Engineer: What surface does this nanobody cover on its target, a STAS domain-containing protein from an unclassified Rhodococcus?

Target: MTSHTPSTDQLPISFTIDAPVTGSPTLTVHGDVDLVTAFEFETALRHRLAVSALVLDLGGVEFFSSAGVTAIENALAESPHAIDSVIAPSMRVRRTLGVLELDRLVPITVGE

Starting nanobody: EVQLVESGGGLVQAGGSLRLSCVASGITIDGYIMAWYRQPPGNERDWVATITPRGTKYADSVKGRFTVSRDNAKNTLYLQMNSLEPEDTATYYCWDYFRKIWGQGTLVTVSS

Here is the predicted structure of the unmutated complex.
């Protein structure tokens, strides 16, 4: 994760939402979560957590920095809703999130 | 069974101080995100303060007057409330974001 060259058709971070009839919606993050993108990431979290609990799917994320953990912490701090779980796309990402101590804020599972 | 039990509420004069406790049983709070919320009479629950492994955050209305802390040996979350105002009158609840459980609440009444 050393560099990328975004084009005019590519956003640095984007989100998709799957809102099932029952249960918490899943917010899927696309792109990297770092100092450049953390504000937009936090904003998306705040908007969703104002309405309901959610599942946060990091399936489209290769790099997740401590700025992402701070964004999650900030979004949770003011909301009565929780993040039910964070889905890590691999064990490598799961271990990184553990080093950042995200597993003390939210439950983390590994996707397939 | 997992429970959060608040205590320490009561009647106090404006300008006074009070310390609330939230004793956790069946779980450890050490290293987990915990918060205090309050529900003024006839109103919705409002965020007061949050403690995480990385620090603390406060609602603007209580900043500088309230302090959230924990004693891991006693498995207890505290809220120290100083310079109390009549507008602080509410039922105070502790909240565990990770396990999604609320305490039963403790009533604080601040008389003018």
């Amino acid at each position: 994760m050393t560099s990328h060259t975004p084009s005019t058709d590519q956003l640095p971070i984007s989100f998709t939402i799957d809102a099932p009839v029952t249960g918490s919606p899943t917010l899927t993050v696309h792109g990297d979560v770092d100092l450049v993108t953390a504000f937009e990431f936090e904003t998306a979290l705040r908007h969703r957590l104002a309405v309901s609990a959610l599942v946060l799917d990091l399936g489209g994320v290769e790099f997740f920095s401590s700025a992402g953990v701070t964004a999650i912490e900030n979004a949770l701090a003011e909301s009565p809703h929780a993040i039910d779980s964070v889905i890590a796309p691999s064990m490598r990402v799961r271990r990184t999130l553990g080093v950042l101590e995200l597993d003390r804020l939210v439950p983390i599972t590994v996707g397939e | 069974e997992v429970q959060l039990v608040e205590s320490g509420g009561g009647l106090v004069q404006a300008g006074g101080s009070l310390r609330l406790s939230c004793v956790a049983s069946g779980i450890t709070i050490d290293g987990y995100i915990m918060a205090w919320y309050r529900q003024p009479p006839g109103n919705e629950r409002d965020w007061v303060a949050t403690i995480t492994p990385r620090g603390t955050k406060y609602a603007d209305s209580v900043k500088g007057r309230f302090t959230v802390s924990r004693d891991n040996a006693k498995n207890t979350l505290y809220l120290q409330m100083n310079s109390l105002e009549p507008e602080d009158t509410a039922t105070y609840y502790c909240w565990d974001y990770f396990r999604k459980i609320w305490g039963q609440g403790t009533l604080v009444t601040v008389s003018s």

Analyst: It covers a helix running through Glu73 and Ala77, the following loop around Pro80, and a neighbouring stretch containing Arg104 and Leu105. Nothing here is measured; structures and outcomes alike are computed. Numbering is sequential along each chain, rather than by an antibody scheme.

Engineer: Each round mutates the binder's best design so far, the reference. Would you expect Trp95→Gly in CDR3 to help engagement?

Analyst: No, it should hinder it severely, and no reliable complex emerges. Trp95 only grazes the target's Pro80 and Ala82, so its bulk may matter more for supporting CDR3, something flexible glycine cannot do.

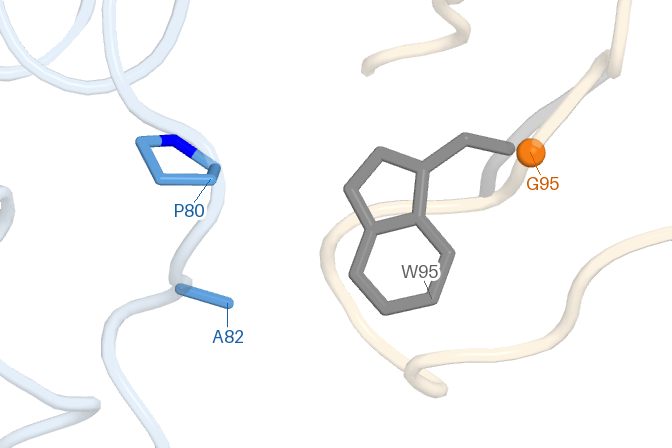
Trp95→Gly beside target Pro80 and Ala82, with the old side chain gray, the new one orange and target residues blue. Each close-up shows one of several predicted models, with close polar atoms joined by dashes; the text counts only contacts that most of the models share.

Engineer: Up, down or flat: binding after Phe98→Ile in CDR3?

Analyst: Up, in the prediction, so this becomes the reference. Isoleucine keeps phenylalanine's contacts with the target's Val106 and Pro107 and adds Leu105, suggesting that a compact, branched side chain suits this hydrophobic patch. The binder's Ile33 also gains a backbone-to-backbone hydrogen bond with target Arg104.

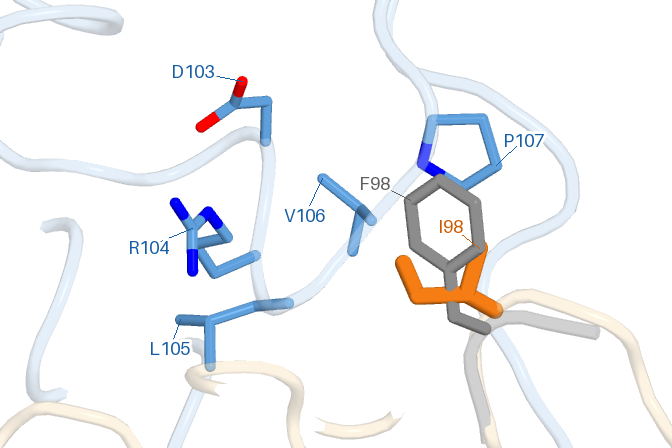
Phe98→Ile with target Leu105, Val106 and Pro107.

Engineer: Is Tyr97→His, next door, an improvement over the reference?

Analyst: Yes, a predicted improvement, and it carries forward. Both rings lie against the target's Leu76 and hydrogen-bond to the backbone of Leu76 and Ser79. The smaller ring may let the binder settle differently: its framework Tyr37 gains a bond to the target's Glu78 backbone, though Ile98 loses touch with Val106.

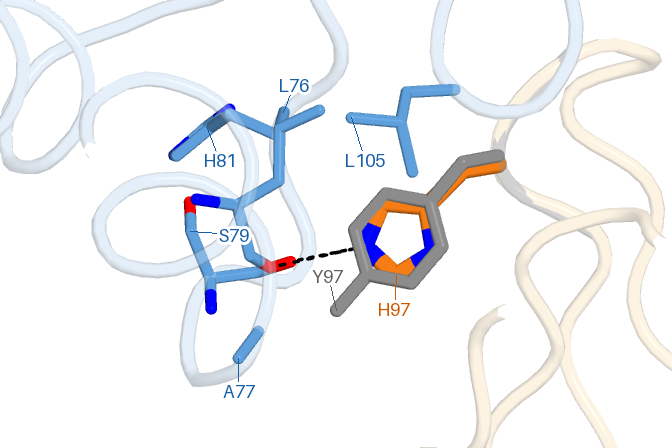
Tyr97→His with target Leu76, Ala77 and Ser79.

Engineer: Is Thr50→Ile with Thr52→Pro, both in CDR2, likely to gain or lose affinity?

Analyst: It is predicted to lose a great deal, with no dependable docking. Thr50 hydrogen-bonds to the target's Ala77 backbone and Thr52 to Glu73. Neither replacement has a hydroxyl, and proline may distort the loop, but their effects cannot be separated.

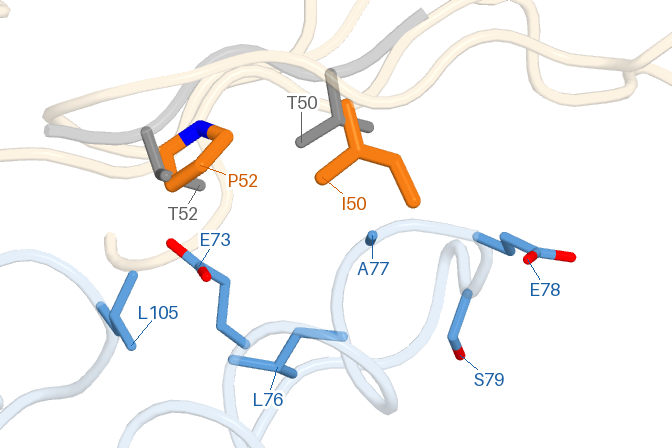
Thr50→Ile and Thr52→Pro, laid onto the reference pose, near target Glu73 and Ala77.

Engineer: Does Ile33→Asn in CDR1 with Arg54→Phe in CDR2 make a weaker or stronger partner?

Analyst: Much weaker, the prediction suggests, and its placement is uncertain. Ile33 rests against the target's Leu76 and Leu105, poor company for polar asparagine. Arg54 lies along Val69 and Glu73 and hydrogen-bonds to Thr70, a bond phenylalanine's ring cannot make. Either mutation could be responsible.

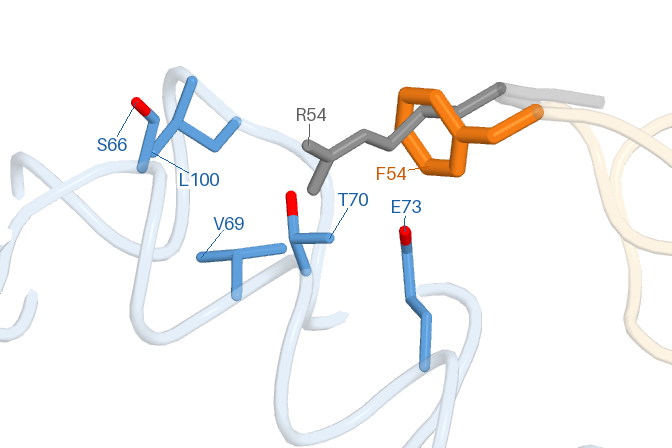
Arg54→Phe with target Val69, Thr70 and Glu73.

Engineer: What's the binding outcome of Gly31→Asn in CDR1 with Pro53→Tyr in CDR2?

Analyst: A predicted improvement, and both enter the reference. Position 31 only brushes the target's Arg104 before and after. Where proline touches Arg104 alone, tyrosine also reaches Glu101 and Leu105 and hydrogen-bonds to the Leu100 backbone. That makes tyrosine the likelier contributor, though it is not tested alone.

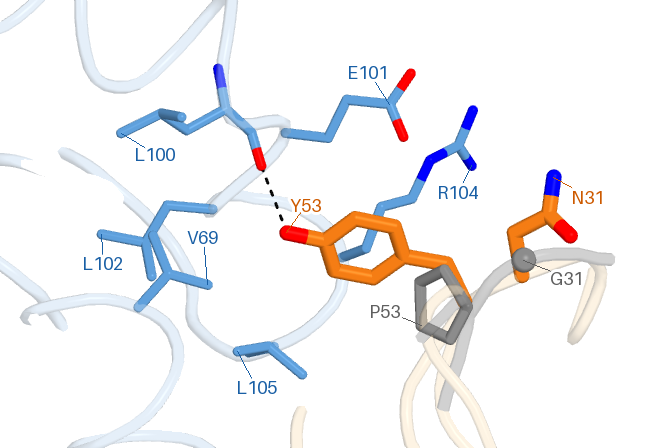
Pro53→Tyr and Gly31→Asn with target Leu100, Glu101, Arg104 and Leu105.

Engineer: Would you expect Tyr53→Phe with His97→Asn to help?

Analyst: No, they should hinder engagement. Phe53 keeps the ring contacts but, lacking a hydroxyl, drops the bond to target Leu100. Asn97 abandons Leu76 and Ser79 for the His81 backbone and Ala82. Both positions give up their original hydrogen bonds, so the cost may be shared.

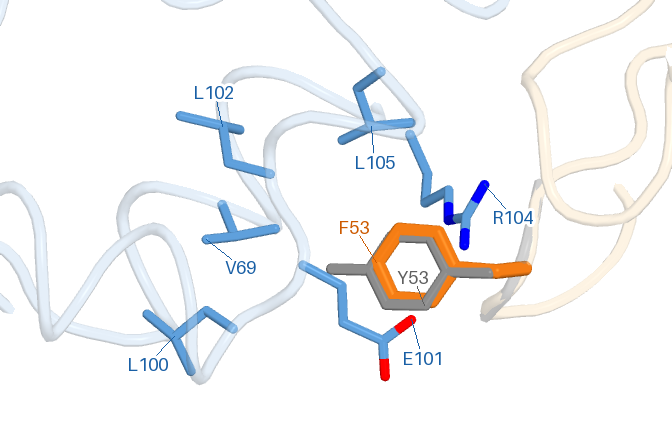
Tyr53→Phe with target Leu100, Glu101, Arg104 and Leu105.

Engineer: Up, down or flat after Ile98→Trp?

Analyst: Predicted binding is flat, so isoleucine stays. Tryptophan keeps the target's Leu105 and Pro107, adds Val106 and hydrogen-bonds to the Asp103 backbone. Meanwhile the binder's Tyr37 loses its bond to Glu78. The patch seems to have room for a large ring, but gains and losses may cancel.

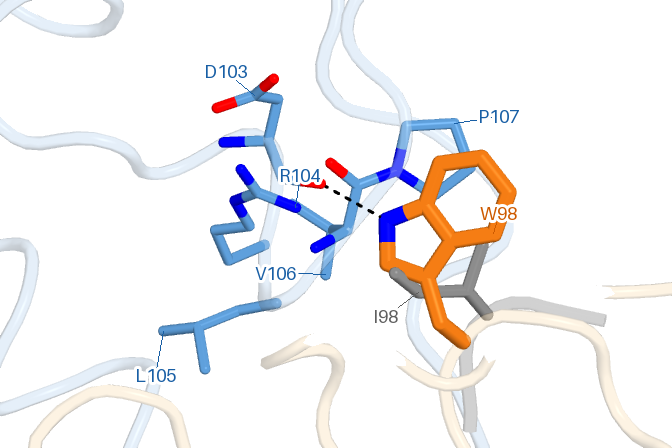
Ile98→Trp with target Asp103, Leu105, Val106 and Pro107.

Engineer: Is Lys57→Glu in CDR2 with His97→Phe an improvement?

Analyst: No, it is a large predicted step backward, without a trustworthy pose. Lys57 hydrogen-bonds to the target's Asn74, and reversing its charge could be unwelcome near acidic Glu73 and Glu78. Phenylalanine, meanwhile, cannot make histidine's side-chain hydrogen bonds. Either explanation is plausible.

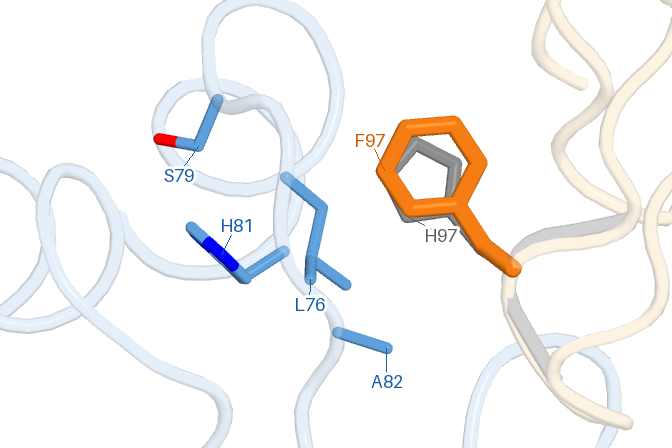
His97→Phe with target Leu76, Ser79, His81 and Ala82.

Engineer: Is Ile33→Met likely to gain or lose affinity?

Analyst: Likely to lose it, by prediction. Methionine keeps the target's Leu76 and Leu105 and the backbone bond to Arg104, and even adds Glu73. These contacts don't explain the drop; perhaps stiffer, branched isoleucine fits between the leucines better.

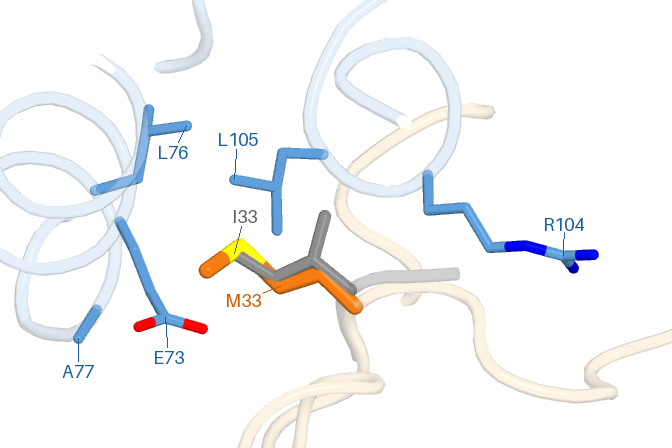
Ile33→Met with target Glu73, Leu76, Arg104 and Leu105.

Engineer: Does Thr52→Ala make a weaker or stronger partner?

Analyst: Far weaker, as modelled. Alanine still touches the target's Glu73 but loses the hydrogen bond to it and the contact with Leu105. The binder's neighbouring Tyr53 also lets go of Leu100, Arg104 and Leu105. Threonine therefore seems both to grip the target and to position its neighbour.

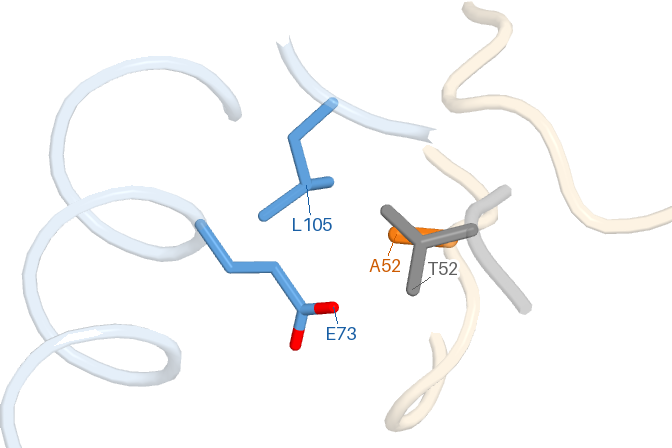
Thr52→Ala with target Glu73 and Leu105.

Engineer: What's the outcome of His97→Gln with Ile98→Ala?

Analyst: A large reduction in predicted binding. Glutamine stays against the target's Leu76 but makes neither of histidine's bonds to the backbone, so polarity alone seems insufficient. Alanine hardly reaches Leu105 and misses Pro107. CDR3 loosens at adjacent positions, and neither can be singled out.

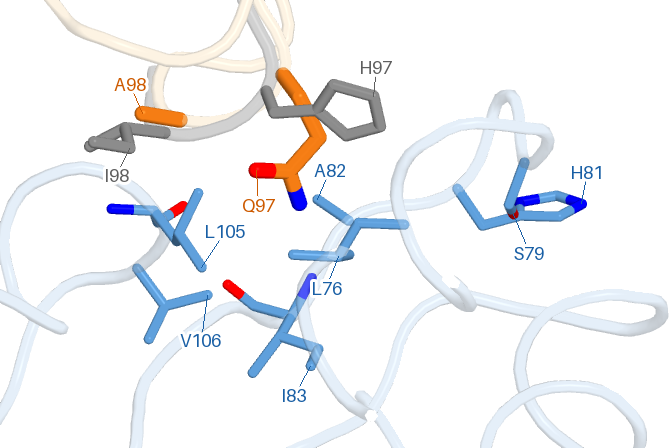
His97→Gln and Ile98→Ala with target Leu76, Ser79 and Leu105.

Engineer: Would you expect Trp95→Phe with Lys100→Pro, both in CDR3, to help?

Analyst: Yes, they should help, and both join the reference. Phe95 preserves an aromatic contact with the target's Pro80. Pro100 still touches Ala82 but gives up lysine's salt bridge to Asp84, while the binder's Tyr32 gains a hydrogen bond to Arg104. Proline may stiffen the loop usefully, though the gain belongs to the pair.

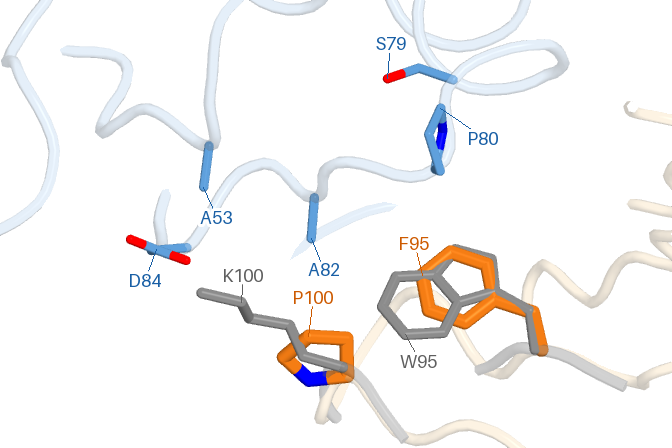
Trp95→Phe and Lys100→Pro with target Pro80, Ala82 and Asp84.

Engineer: Up, down or flat after Thr52→Lys with Tyr53→Lys?

Analyst: Sharply down, in the prediction. Lys52 hydrogen-bonds to the target's Asn74 instead of Glu73, and Lys53 forms a salt bridge with Glu101. But both leave Leu105, the Leu100 bond disappears, and CDR1 loses hydrogen bonds to Arg104. Pairing charges apparently cannot replace that close fit.

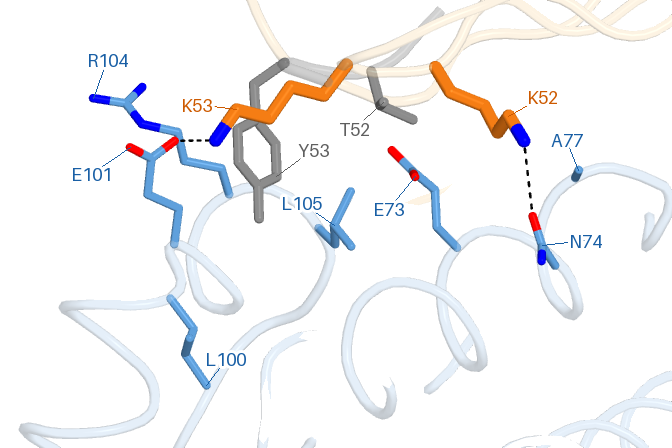
Thr52→Lys and Tyr53→Lys with target Glu73, Asn74, Glu101 and Leu105.

Engineer: Is Thr50→Leu an improvement?

Analyst: No, a major predicted step backward, with no convincing complex. Thr50 sits against the target's Ala77 and hydrogen-bonds to its backbone. Leucine is bulkier and has no hydroxyl, like the earlier isoleucine, so this spot probably needs something small and polar.

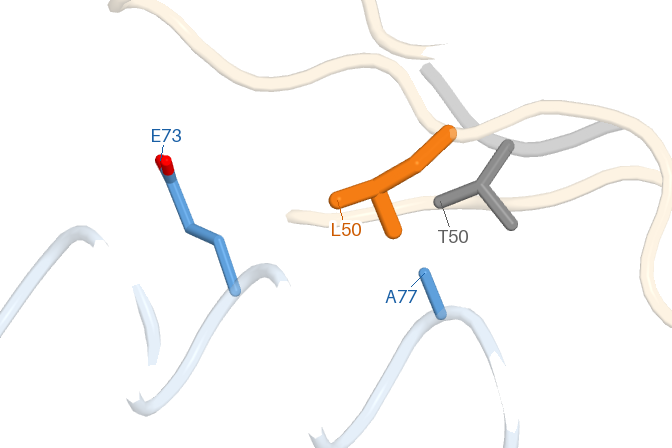
Thr50→Leu with target Glu73 and Ala77.

Engineer: Is Thr52→Asn with Ile98→Thr likely to gain or lose affinity?

Analyst: It is expected to lose heavily. Asn52 retains the hydrogen bond to target Glu73 and the Leu105 contact, though it nestles less against Glu73. Thr98 has no lasting contact where isoleucine meets Leu105 and Val106, and the binder's Tyr32 and Ile33 lose their bonds to Arg104. Lost hydrophobic contact at 98 is a plausible cause, but is not isolated.

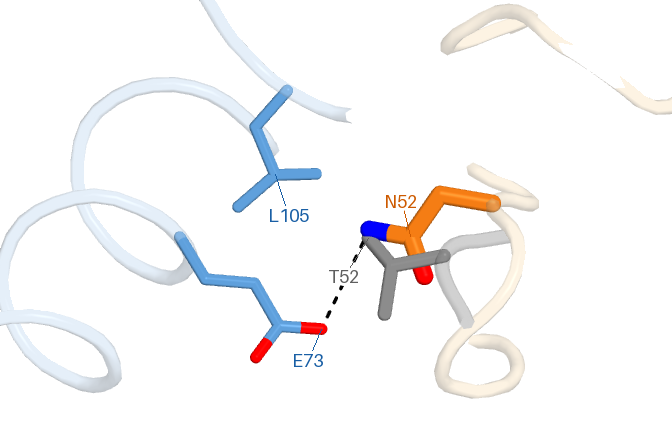
Thr52→Asn with target Glu73 and Leu105.

Engineer: Does Arg54→Val with Phe95→Leu make a weaker or stronger partner?

Analyst: Much weaker, it is predicted, and the pose is unresolved. Valine lacks arginine's reach along the target helix and its hydrogen bond to Thr70. Leucine removes the aromatic ring beside Pro80. Either loss might unsettle the interface.

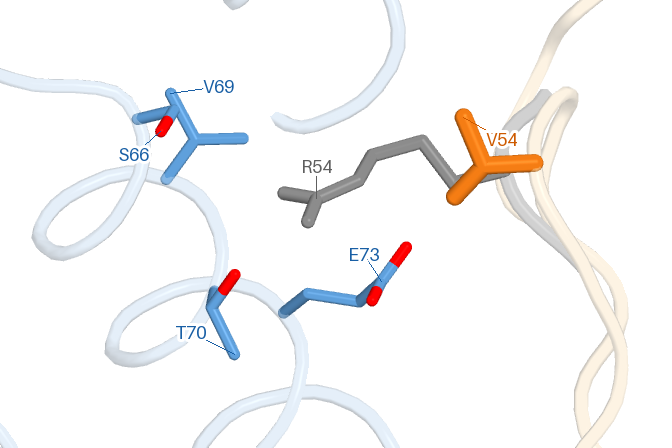
Arg54→Val, laid onto the reference pose, with target Val69, Thr70 and Glu73.

Engineer: What's the binding outcome of Tyr32→Ser in CDR1?

Analyst: A steep predicted reduction, leaving no credible binding pose. Tyr32 both lies against the target's Arg104 and hydrogen-bonds to it. Serine keeps a hydroxyl but lacks the reach and the ring, whose flat face probably suits arginine well.

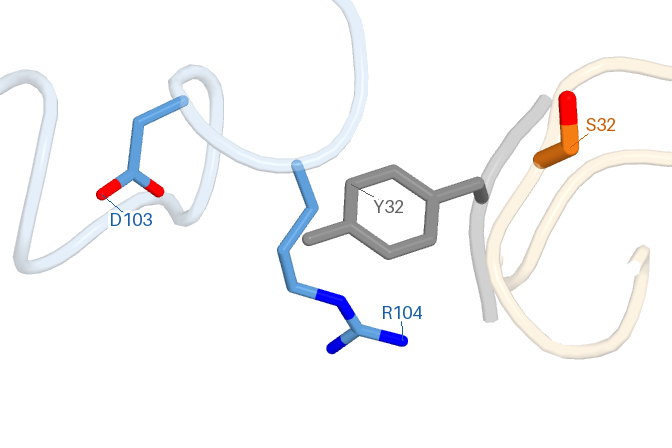
Tyr32→Ser with target Asp103 and Arg104.

Engineer: Would you expect Tyr32→Asn with Ile33→Ala to help?

Analyst: No, they should hinder engagement greatly. Asn32 hydrogen-bonds to the target's Arg104 without resting against it. Ala33 keeps its backbone bond and Leu105 but loses Leu76, and the binder's Thr50 detaches from Ala77. CDR1's hydrogen bonds seem insufficient without side-chain bulk, though the mutations are confounded.

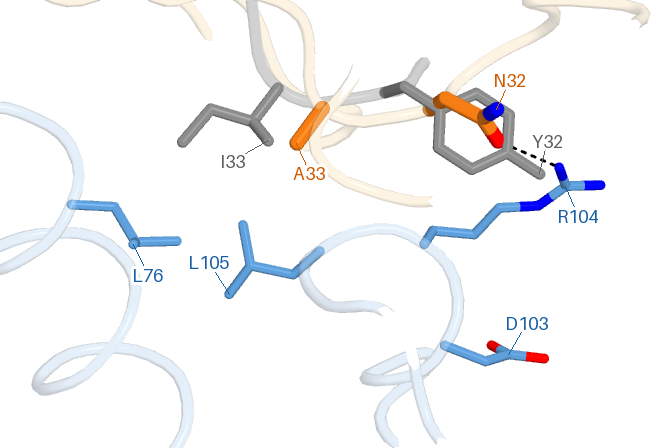
Tyr32→Asn and Ile33→Ala with target Leu76, Arg104 and Leu105.

Engineer: Which design comes out best overall?

Analyst: The one combining Gly31→Asn, Pro53→Tyr, Trp95→Phe, Tyr97→His, Phe98→Ile and Lys100→Pro. It is predicted to bind far better than the start, with a confidently modelled interface.

Final nanobody: EVQLVESGGGLVQAGGSLRLSCVASGITIDNYIMAWYRQPPGNERDWVATITYRGTKYADSVKGRFTVSRDNAKNTLYLQMNSLEPEDTATYYCFDHIRPIWGQGTLVTVSS

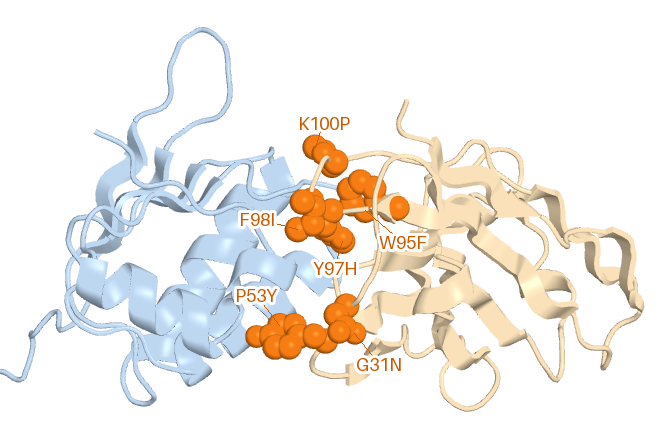
The final complex, target pale blue and binder pale orange, with side chains that differ from the start as orange spheres.

Engineer: So what does this target want from a binder?

Analyst: Around its Arg104 and Leu105, the predictions favor close packing: the binder's Tyr32 against the arginine, branched Ile33 against Leu76 and Leu105, Tyr53 reaching the Leu100 backbone, and a substantial hydrophobic residue at 98, isoleucine or tryptophan.

Along the helix and following loop, they favor well-placed hydrogen bonds from small Thr50 and Thr52 and from His97. Arg54 and Lys57 look worth keeping, though each is only changed alongside another residue. An aromatic at 95 joins framework Tyr37 and Trp102 at the target's Pro80, and proline at 100 works alongside Phe95.

They disfavor stripping the rings at 32 or 95, enlarging Thr50, shrinking Thr52, and trading snug contacts for lysines. Extra contacts or a salt bridge alone do not assure better predicted binding.